A lone tyrosine was the only aromatic residue at the chosen site on the K structural protein, a surface formed by a short helix and neighbouring loops. The binder was a helical miniprotein of 71 residues. All structures and shifts in binding described here were predicted, not measured.

Target sequence: MILAQTTEQFGSDDQSWLGSAHGTDATETIALDTSTFTPATHYPAGYFKSGIPLGRITAGGKYGPYSDTATDGRQTLVGFLFAAVKAPTDNTRDPAAALLTHGKVRESRLPVAVDAAGRTDVAGSIRFV

Starting binder sequence: GEAEEEIYRAMLKIRRRYLANGRAPSPRLRLAFRVLREMFSEEEFLAAMERFLRENGGASERFFRRLLRDQ

Co-folded model of the target and the binder:
């Protein structure tokens, strides 16, 4: 099921990583720290791909890509980018986004893999299918 | 191997949460451990667990052994 009214759609973005509609009506509004993303990985087509695993940066409270080896807070997976977001041309601009914190996620369809450490971070809130 | 290191890092995260939670077991910690166990073969998991407990046992060893037993 697709909740088109709550989702910003971009031509080639693929939300098939969503396992159900569960949690999609309770997403949180966040800000992305564009400088922490890798263009070729996260927005090769000019938009941040939905399904990017996200962590919260302790300083300032913005969000960036989950990485188990980070030291700025992103080492803890908190959720997934719910809907694609236009990537700014200037990586100092930090767009608003929707964060999915609960529900089902099809692991094999995520644009970026989540390691075992990340899965343990969201155990009890996200079921991987 | 890669699987062993991945399991080891995940166990370190579970250990940190256990210690930060006042060494109190919780349903969320038990669930995290089960999720981790389900991702890997028994051989891979037990090899990583043996190494993990050898290097990081201490105050948390009894907790992890109980989790393993309860599976």
């Amino acid at each position: 099921m697709i909740l088109a009214q709550t989702t910003e759609q971009f031509g080639s973005d693929d939300q098939s990583w969503l396992g159900s509609a569960h949690g999609t009506d309770a997403t949180e509004t966040i800000a992305l720290d564009t400088s922490t993303f890798t263009p070729a990985t996260h927005y090769p087509a000019g938009y941040f791909k939905s399904g990017i695993p996200l962590g919260r940066i302790t300083a300032g409270g913005k969000y960036g890509p989950y990485s188990d080896t980070a030291t700025d807070g992103r080492q803890t997976l908190v959720g997934f980018l719910f809907a694609a977001v236009k990537a700014p041309t200037d990586n100092t601009r930090d767009p608003a986004a929707a964060l999915l914190t609960h529900g089902k996620v099809r692991e094999s369809r995520l644009p970026v893999a989540v390691d075992a450490a990340g899965r343990t971070d969201v155990a009890g809130s996200i079921r991987f299918v | 191997g890669e699987a062993e290191e991945e399991i080891y890092r995940a166990m370190l995260k579970i250990r940190r949460r256990y210690l930060a939670n006042g060494r109190a077991p919780s349903p969320r910690l038990r669930l995290a451990f089960r999720v981790l166990r389900e991702m890997f073969s028994e051989e891979e998991f037990l090899a990583a667990m043996e190494r993990f407990l050898r290097e990081n046992g201490g105050a948390s060893e009894r907790f992890f052994r109980r989790l393993l037993r309860d599976q």

That tyrosine, Y66, formed a hydrogen bond with K13 on the binder's first helix. The same lysine made salt bridges with target D68 and D121. Binder E6, A10, M39 and F40 gathered around target A116, while L31 and A32 on the second helix rested on target A123 and T120, respectively.

## Variant 1: L19R

When L19R was introduced, binding was predicted to weaken. L19, on the first helix, had no steady contact with the target, and the variant could not be placed reliably, so the contacts did not explain the loss. The starting design remained the baseline.

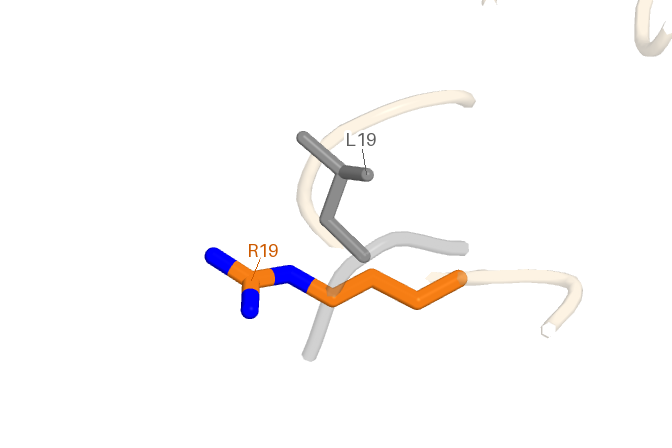
L19R, with the old side chain gray and the new one orange; target residues, blue in close-ups, are too distant to appear here. Each close-up shows one of several predicted models, with close polar atoms joined by dashes; a bond that most other predictions lack is treated as absent in the text.

## Variant 2: K13F, I14N and L31N

With K13F, I14N and L31N, the modelled complex seemed more loosely bound, and its geometry was uncertain. Phenylalanine could not reproduce the lysine's salt bridges to target D68 and D121. The asparagines put polar amides where I14 had grazed target T120 and L31 had covered target A123. Any of these changes could have contributed, and none was kept.

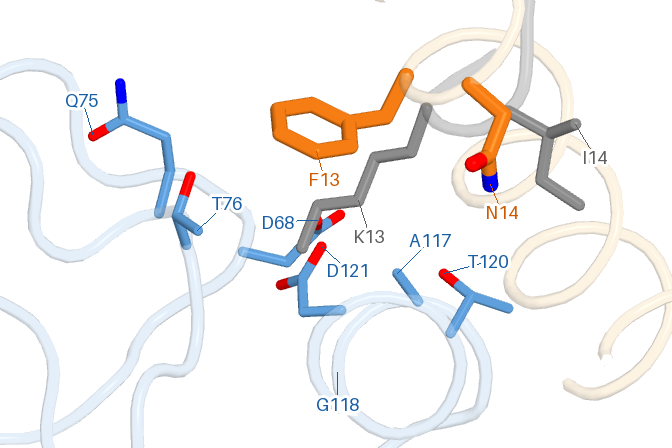
K13F and I14N, overlaid on the baseline pose, near target D68, T120 and D121.

## Variant 3: K13H and A32S

Versus the baseline, the variant with K13H and A32S was predicted to be about an equally good binder. H13 replaced the salt bridges to target D68 and D121 with hydrogen bonds and lay against Y66. Binder S32 kept alanine's contact with target T120 and added a hydrogen bond to its backbone. The new interactions may have roughly balanced those given up. The baseline stood.

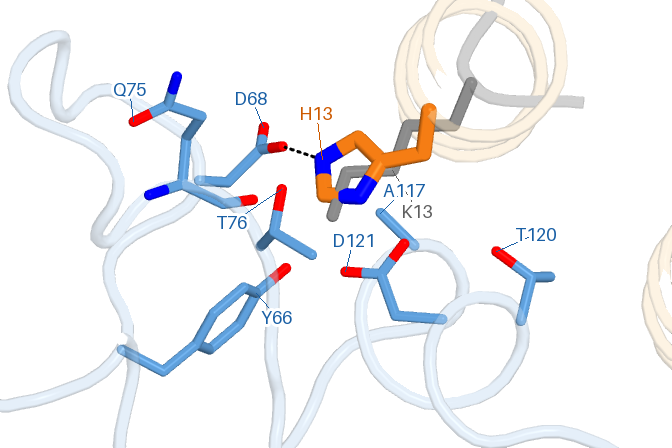
K13H among target Y66, D68, Q75, A117 and D121.

## Variant 4: E6S and R9H

Introducing E6S and R9H brought a decline in predicted binding. On the first helix, E6 had lain against target D115 and A116 and hydrogen-bonded to the A116 backbone, while R9 had paired with target D68. No dependable arrangement emerged for the variant. Serine's short reach and histidine's usual lack of charge were both plausible causes, and the pair was dropped.

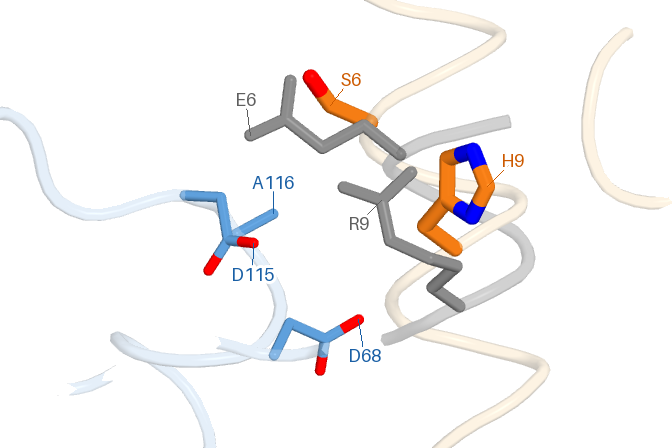
E6S and R9H beside target D68, D115 and A116.

## Variant 5: A32M

Following A32M, the complex showed improved binding in the prediction. Both side chains touched target T120 from the binder's second helix. Methionine, being longer and flexible, probably fitted around the threonine's methyl group more fully than alanine could. A32M entered the baseline.

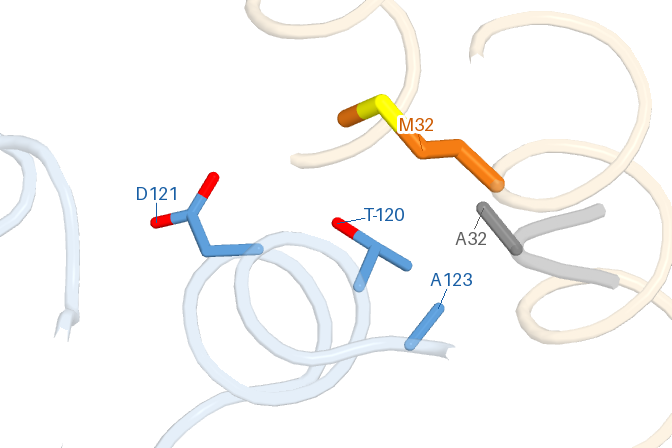
A32M next to target T120, D121 and A123.

## Variant 6: I7L

When I7L was applied, computed binding went up. Neither isomer made steady contact with the target from this position on the first helix. Elsewhere, however, binder R28 gained a hydrogen bond to the backbone of target T120, and binder V35 settled against target R119 and T120. Leucine may have acted indirectly, by adjusting how the binder's helices sat together. The change was carried forward.

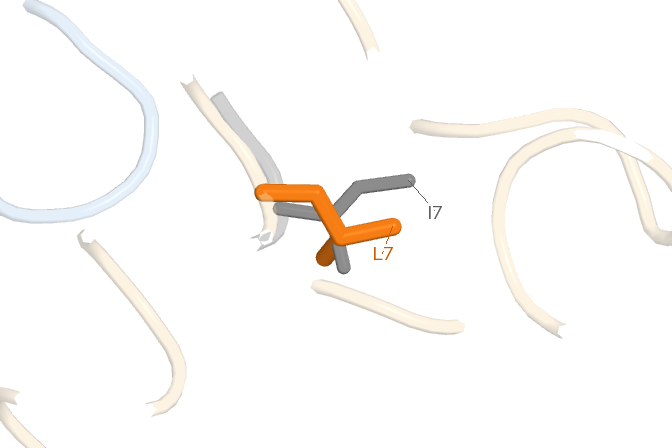
I7L, with no target residue near enough to be drawn.

## Variant 7: A24R, P25Y and R28Q

Once A24R, P25Y and R28Q were introduced, binding was expected to improve. Binder loop positions 24 and 25 had no lasting target contact before or after. R28 had hydrogen-bonded to the backbone of target T120, D121 and A123, whereas Q28 kept only the bond to A123, and binder L31 lost its packing there. The contacts therefore did not account for the gain, and no single change could be credited. All three joined the baseline.

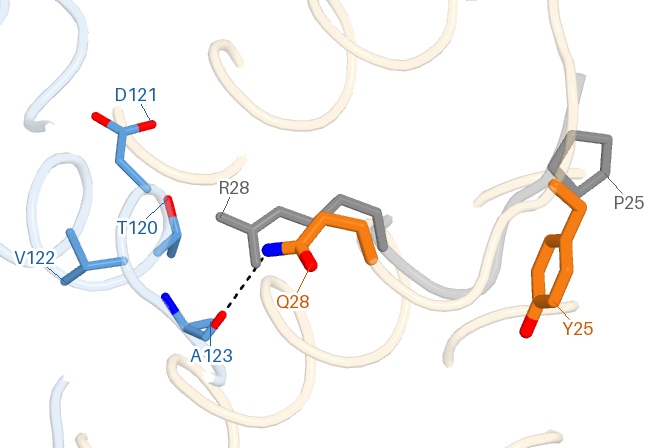
R28Q and P25Y with target T120, D121, V122 and A123.

## Variant 8: M32N

With M32N, the predicted complex seemed far more loosely bound and had no well-defined arrangement. A short polar amide replaced the side chain that had rested on target T120. Burying an amide without suitable hydrogen-bond partners is costly, and this may have compounded a loss of nonpolar contact. M32 stayed.

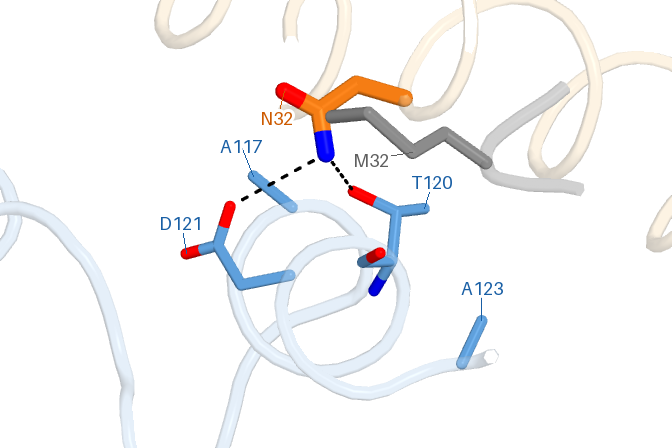
M32N near target A117, T120, D121 and A123.

## Variant 9: K13R and Q28R

Versus the baseline, the variant with K13R and Q28R was predicted to be much the weaker binder, and its position on the target was unresolved. Q28 had bonded to the backbone of target A123, as arginine had in earlier designs, so suspicion fell more on K13R. A broad guanidinium group might not fit where lysine's compact tip met target Y66, D68 and D121, despite the equal charge. Neither change was tested alone, and neither was retained.

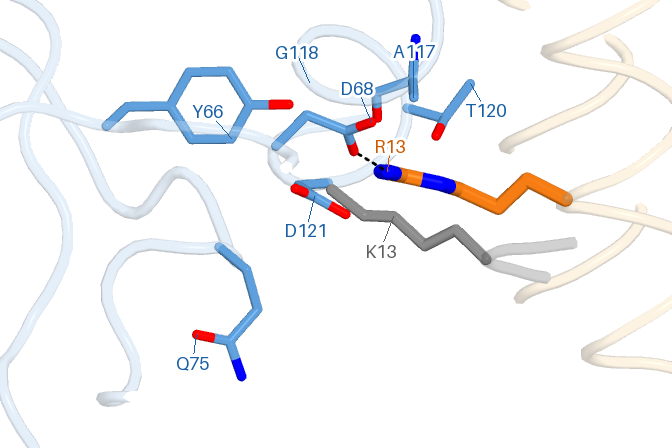
K13R among target Y66, D68, Q75 and D121.

## Variant 10: M32A

Introducing M32A gave a decline in computed binding. Alanine still touched target T120, but binder V35 lost its contact with that residue, and binder Q28 lost its bond to target A123. Binder R17 traded a salt bridge with target D121 for a hydrogen bond to the T120 backbone. Methionine thus appeared to help seat its neighbours, and it was kept.

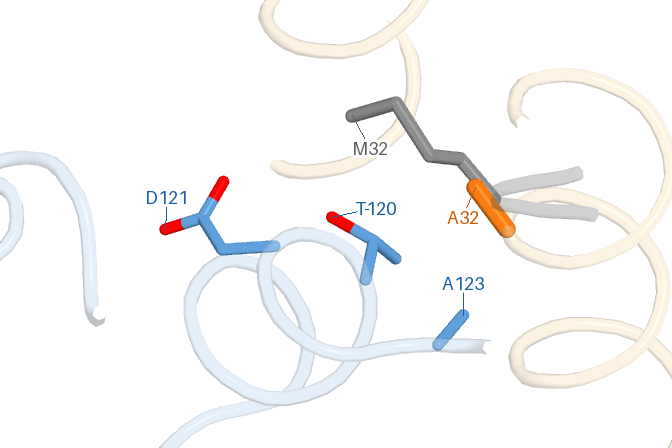
M32A beside target T120, D121 and A123.

## Variant 11: M32G, L36V and M39R

Following M32G, L36V and M39R, the modelled complex showed severely impaired binding, with no reliable geometry. M32 and L36 had rested on target T120, and M39 on target A116 and R119. Glycine and valine offer less nonpolar surface and favor helices less, while R39 may have been repelled by target R119. These effects could not be separated, and the baseline was unchanged.

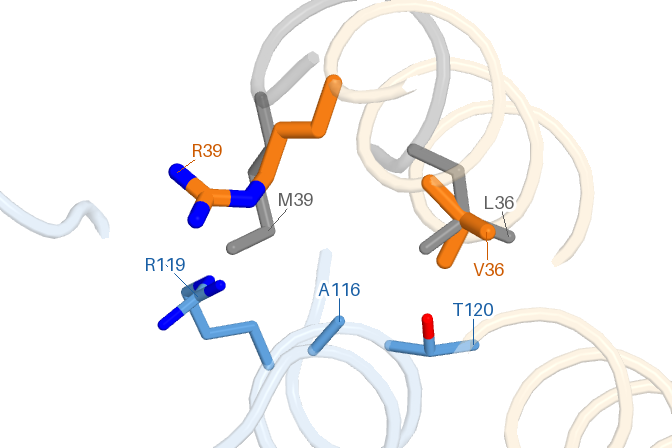
M39R and L36V near target A116, R119 and T120.

## Variant 12: K13H and S60E

When K13H and S60E were applied, predicted binding went up. H13 hydrogen-bonded to target D68, D121 and the A117 backbone, giving up lysine's salt bridges and its bonds to Y66 and Q75. Nearby, binder I14 came against target T120, binder R16 formed a salt bridge with target D68, and binder R17 touched target T76. The shorter histidine may have let the first helix nestle closer. Yet E60, in a loop without steady target contact, could also have contributed, and K13H had brought no gain when paired with A32S. Both changes were adopted.

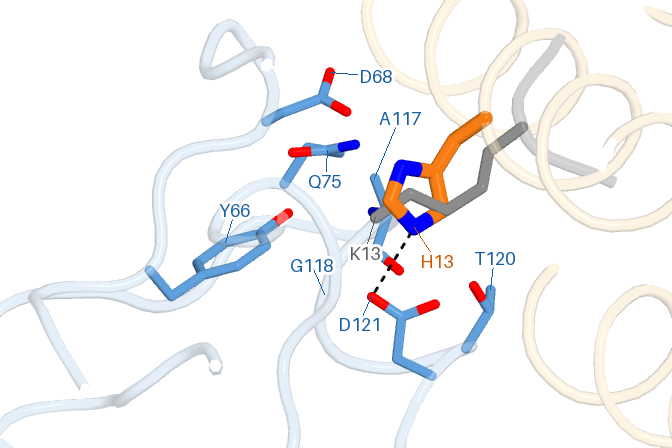
K13H with target Y66, D68, A117, T120 and D121.

## Variant 13: L31N

When L31N was introduced alone, binding was expected to weaken. In this baseline, L31 again lay against target A123, which the asparagine only brushed. An alanine methyl group offers an amide no polar partner, so leucine was probably the better match. It stayed in place.

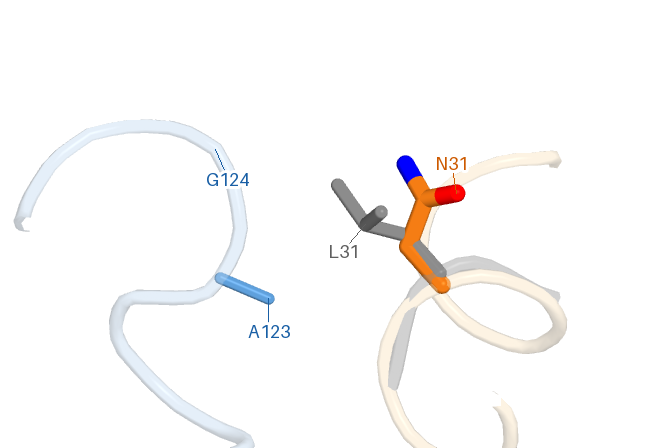
L31N beside target A123 and G124.

## Variant 14: M32T

With M32T, the computed complex seemed much more loosely bound, and the binder found no convincing placement. Threonine is short, polar and branched close to the backbone, so it may have both covered target T120 poorly and strained the second helix. Because alanine had cost less in an earlier baseline, lost length alone was an unlikely explanation. The change was discarded.

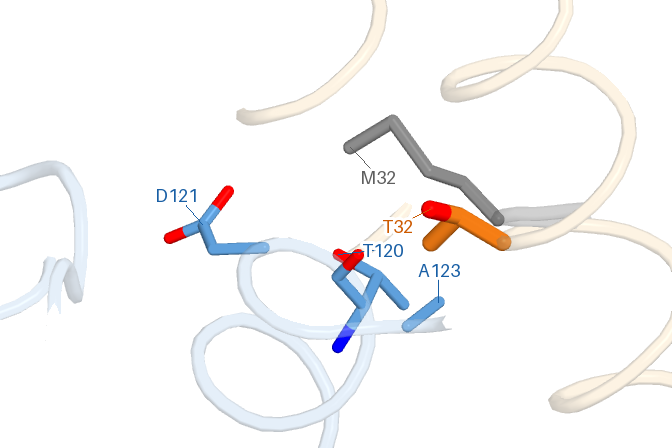
M32T, overlaid on the baseline pose, near target T120, D121 and A123.

## Variant 15: R17L and L31S

Versus the baseline, the variant with R17L and L31S was predicted to be by far the weaker binder, and its contacts could not be assigned. R17 had touched target T76 and formed a salt bridge with D121, which leucine could not make. Serine offered little to replace L31 against target A123. Either loss could have mattered, and both residues were left as they had been.

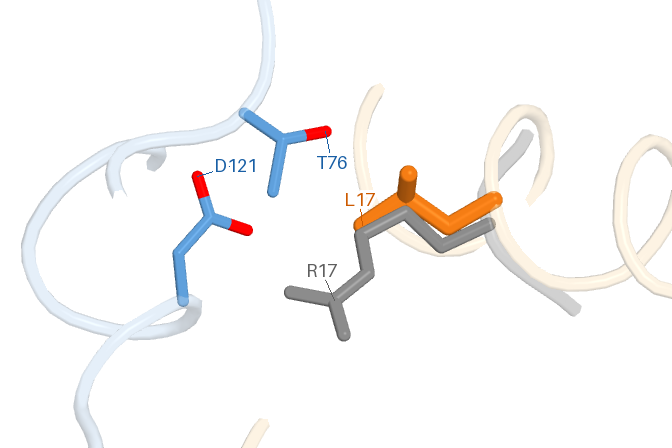
R17L next to target T76 and D121.

## Variant 16: H13K, M32A and G57R

Introducing H13K, M32A and G57R produced a steep decline in predicted binding. K13 recovered its salt bridges and its bond to target Y66, but binder I14, R16 and R17 lost their respective contacts with target T120, D68 and T76. R17 gained a bond to the T120 backbone, and A32 still touched that threonine. R57, on the third helix, had no steady target contact, like the glycine before it. The two reversions were the likelier causes, although the variant did not isolate them. It was set aside.

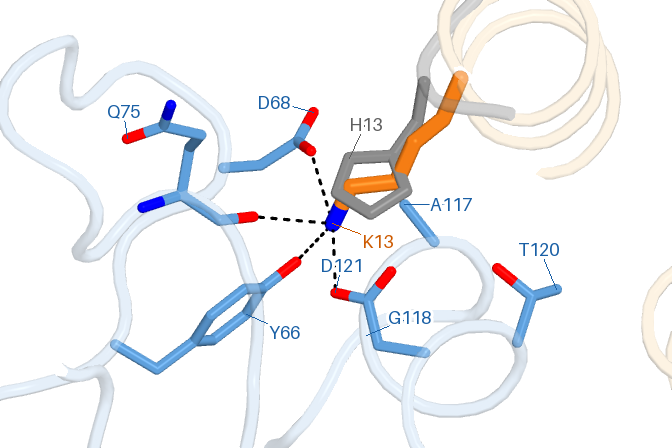
H13K among target Y66, D68, Q75, T120 and D121.

## The final design and the target's preferences

The best design was variant 12, which carried I7L, K13H, A24R, P25Y, R28Q, A32M and S60E. It was predicted to bind far better than the starting design, through a confidently modelled interface.

Final binder sequence: GEAEEELYRAMLHIRRRYLANGRRYSPQLRLMFRVLREMFSEEEFLAAMERFLRENGGAEERFFRRLLRDQ

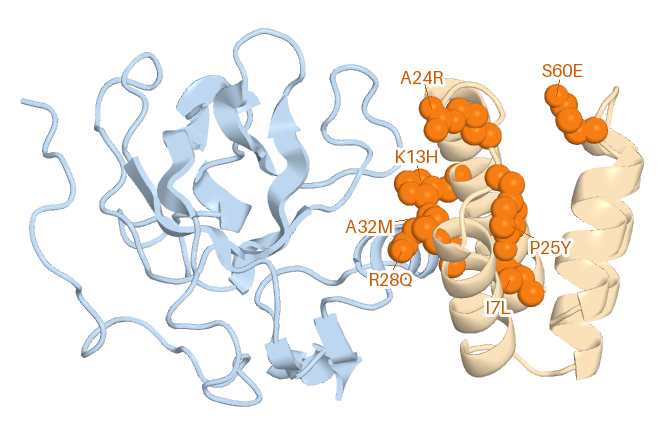
The final complex, with the target pale blue, the binder pale orange and the side chains that differ from the start as orange spheres.

The predictions favored a nonpolar binder face over target A116, T120 and A123, built from A10, I14, L31, M32, V35, L36, M39 and F40. Single changes supported a long, flexible methionine at 32, leucine at 31 and, away from direct contact, leucine at 7. Opposite target D68 and D121, the favored arrangement was a compact hydrogen-bonding histidine at 13, with R16 and R17 supplying positive charge, although that evidence came from combined changes. Binder E6 and Q28 added hydrogen bonds to the target backbone.

The predictions disfavored replacing M32 or L31 with small or polar residues, and putting arginine at 19. Less certainly, they argued against phenylalanine or arginine at 13, a positive charge at 39, and removing the charged side chains of the first helix.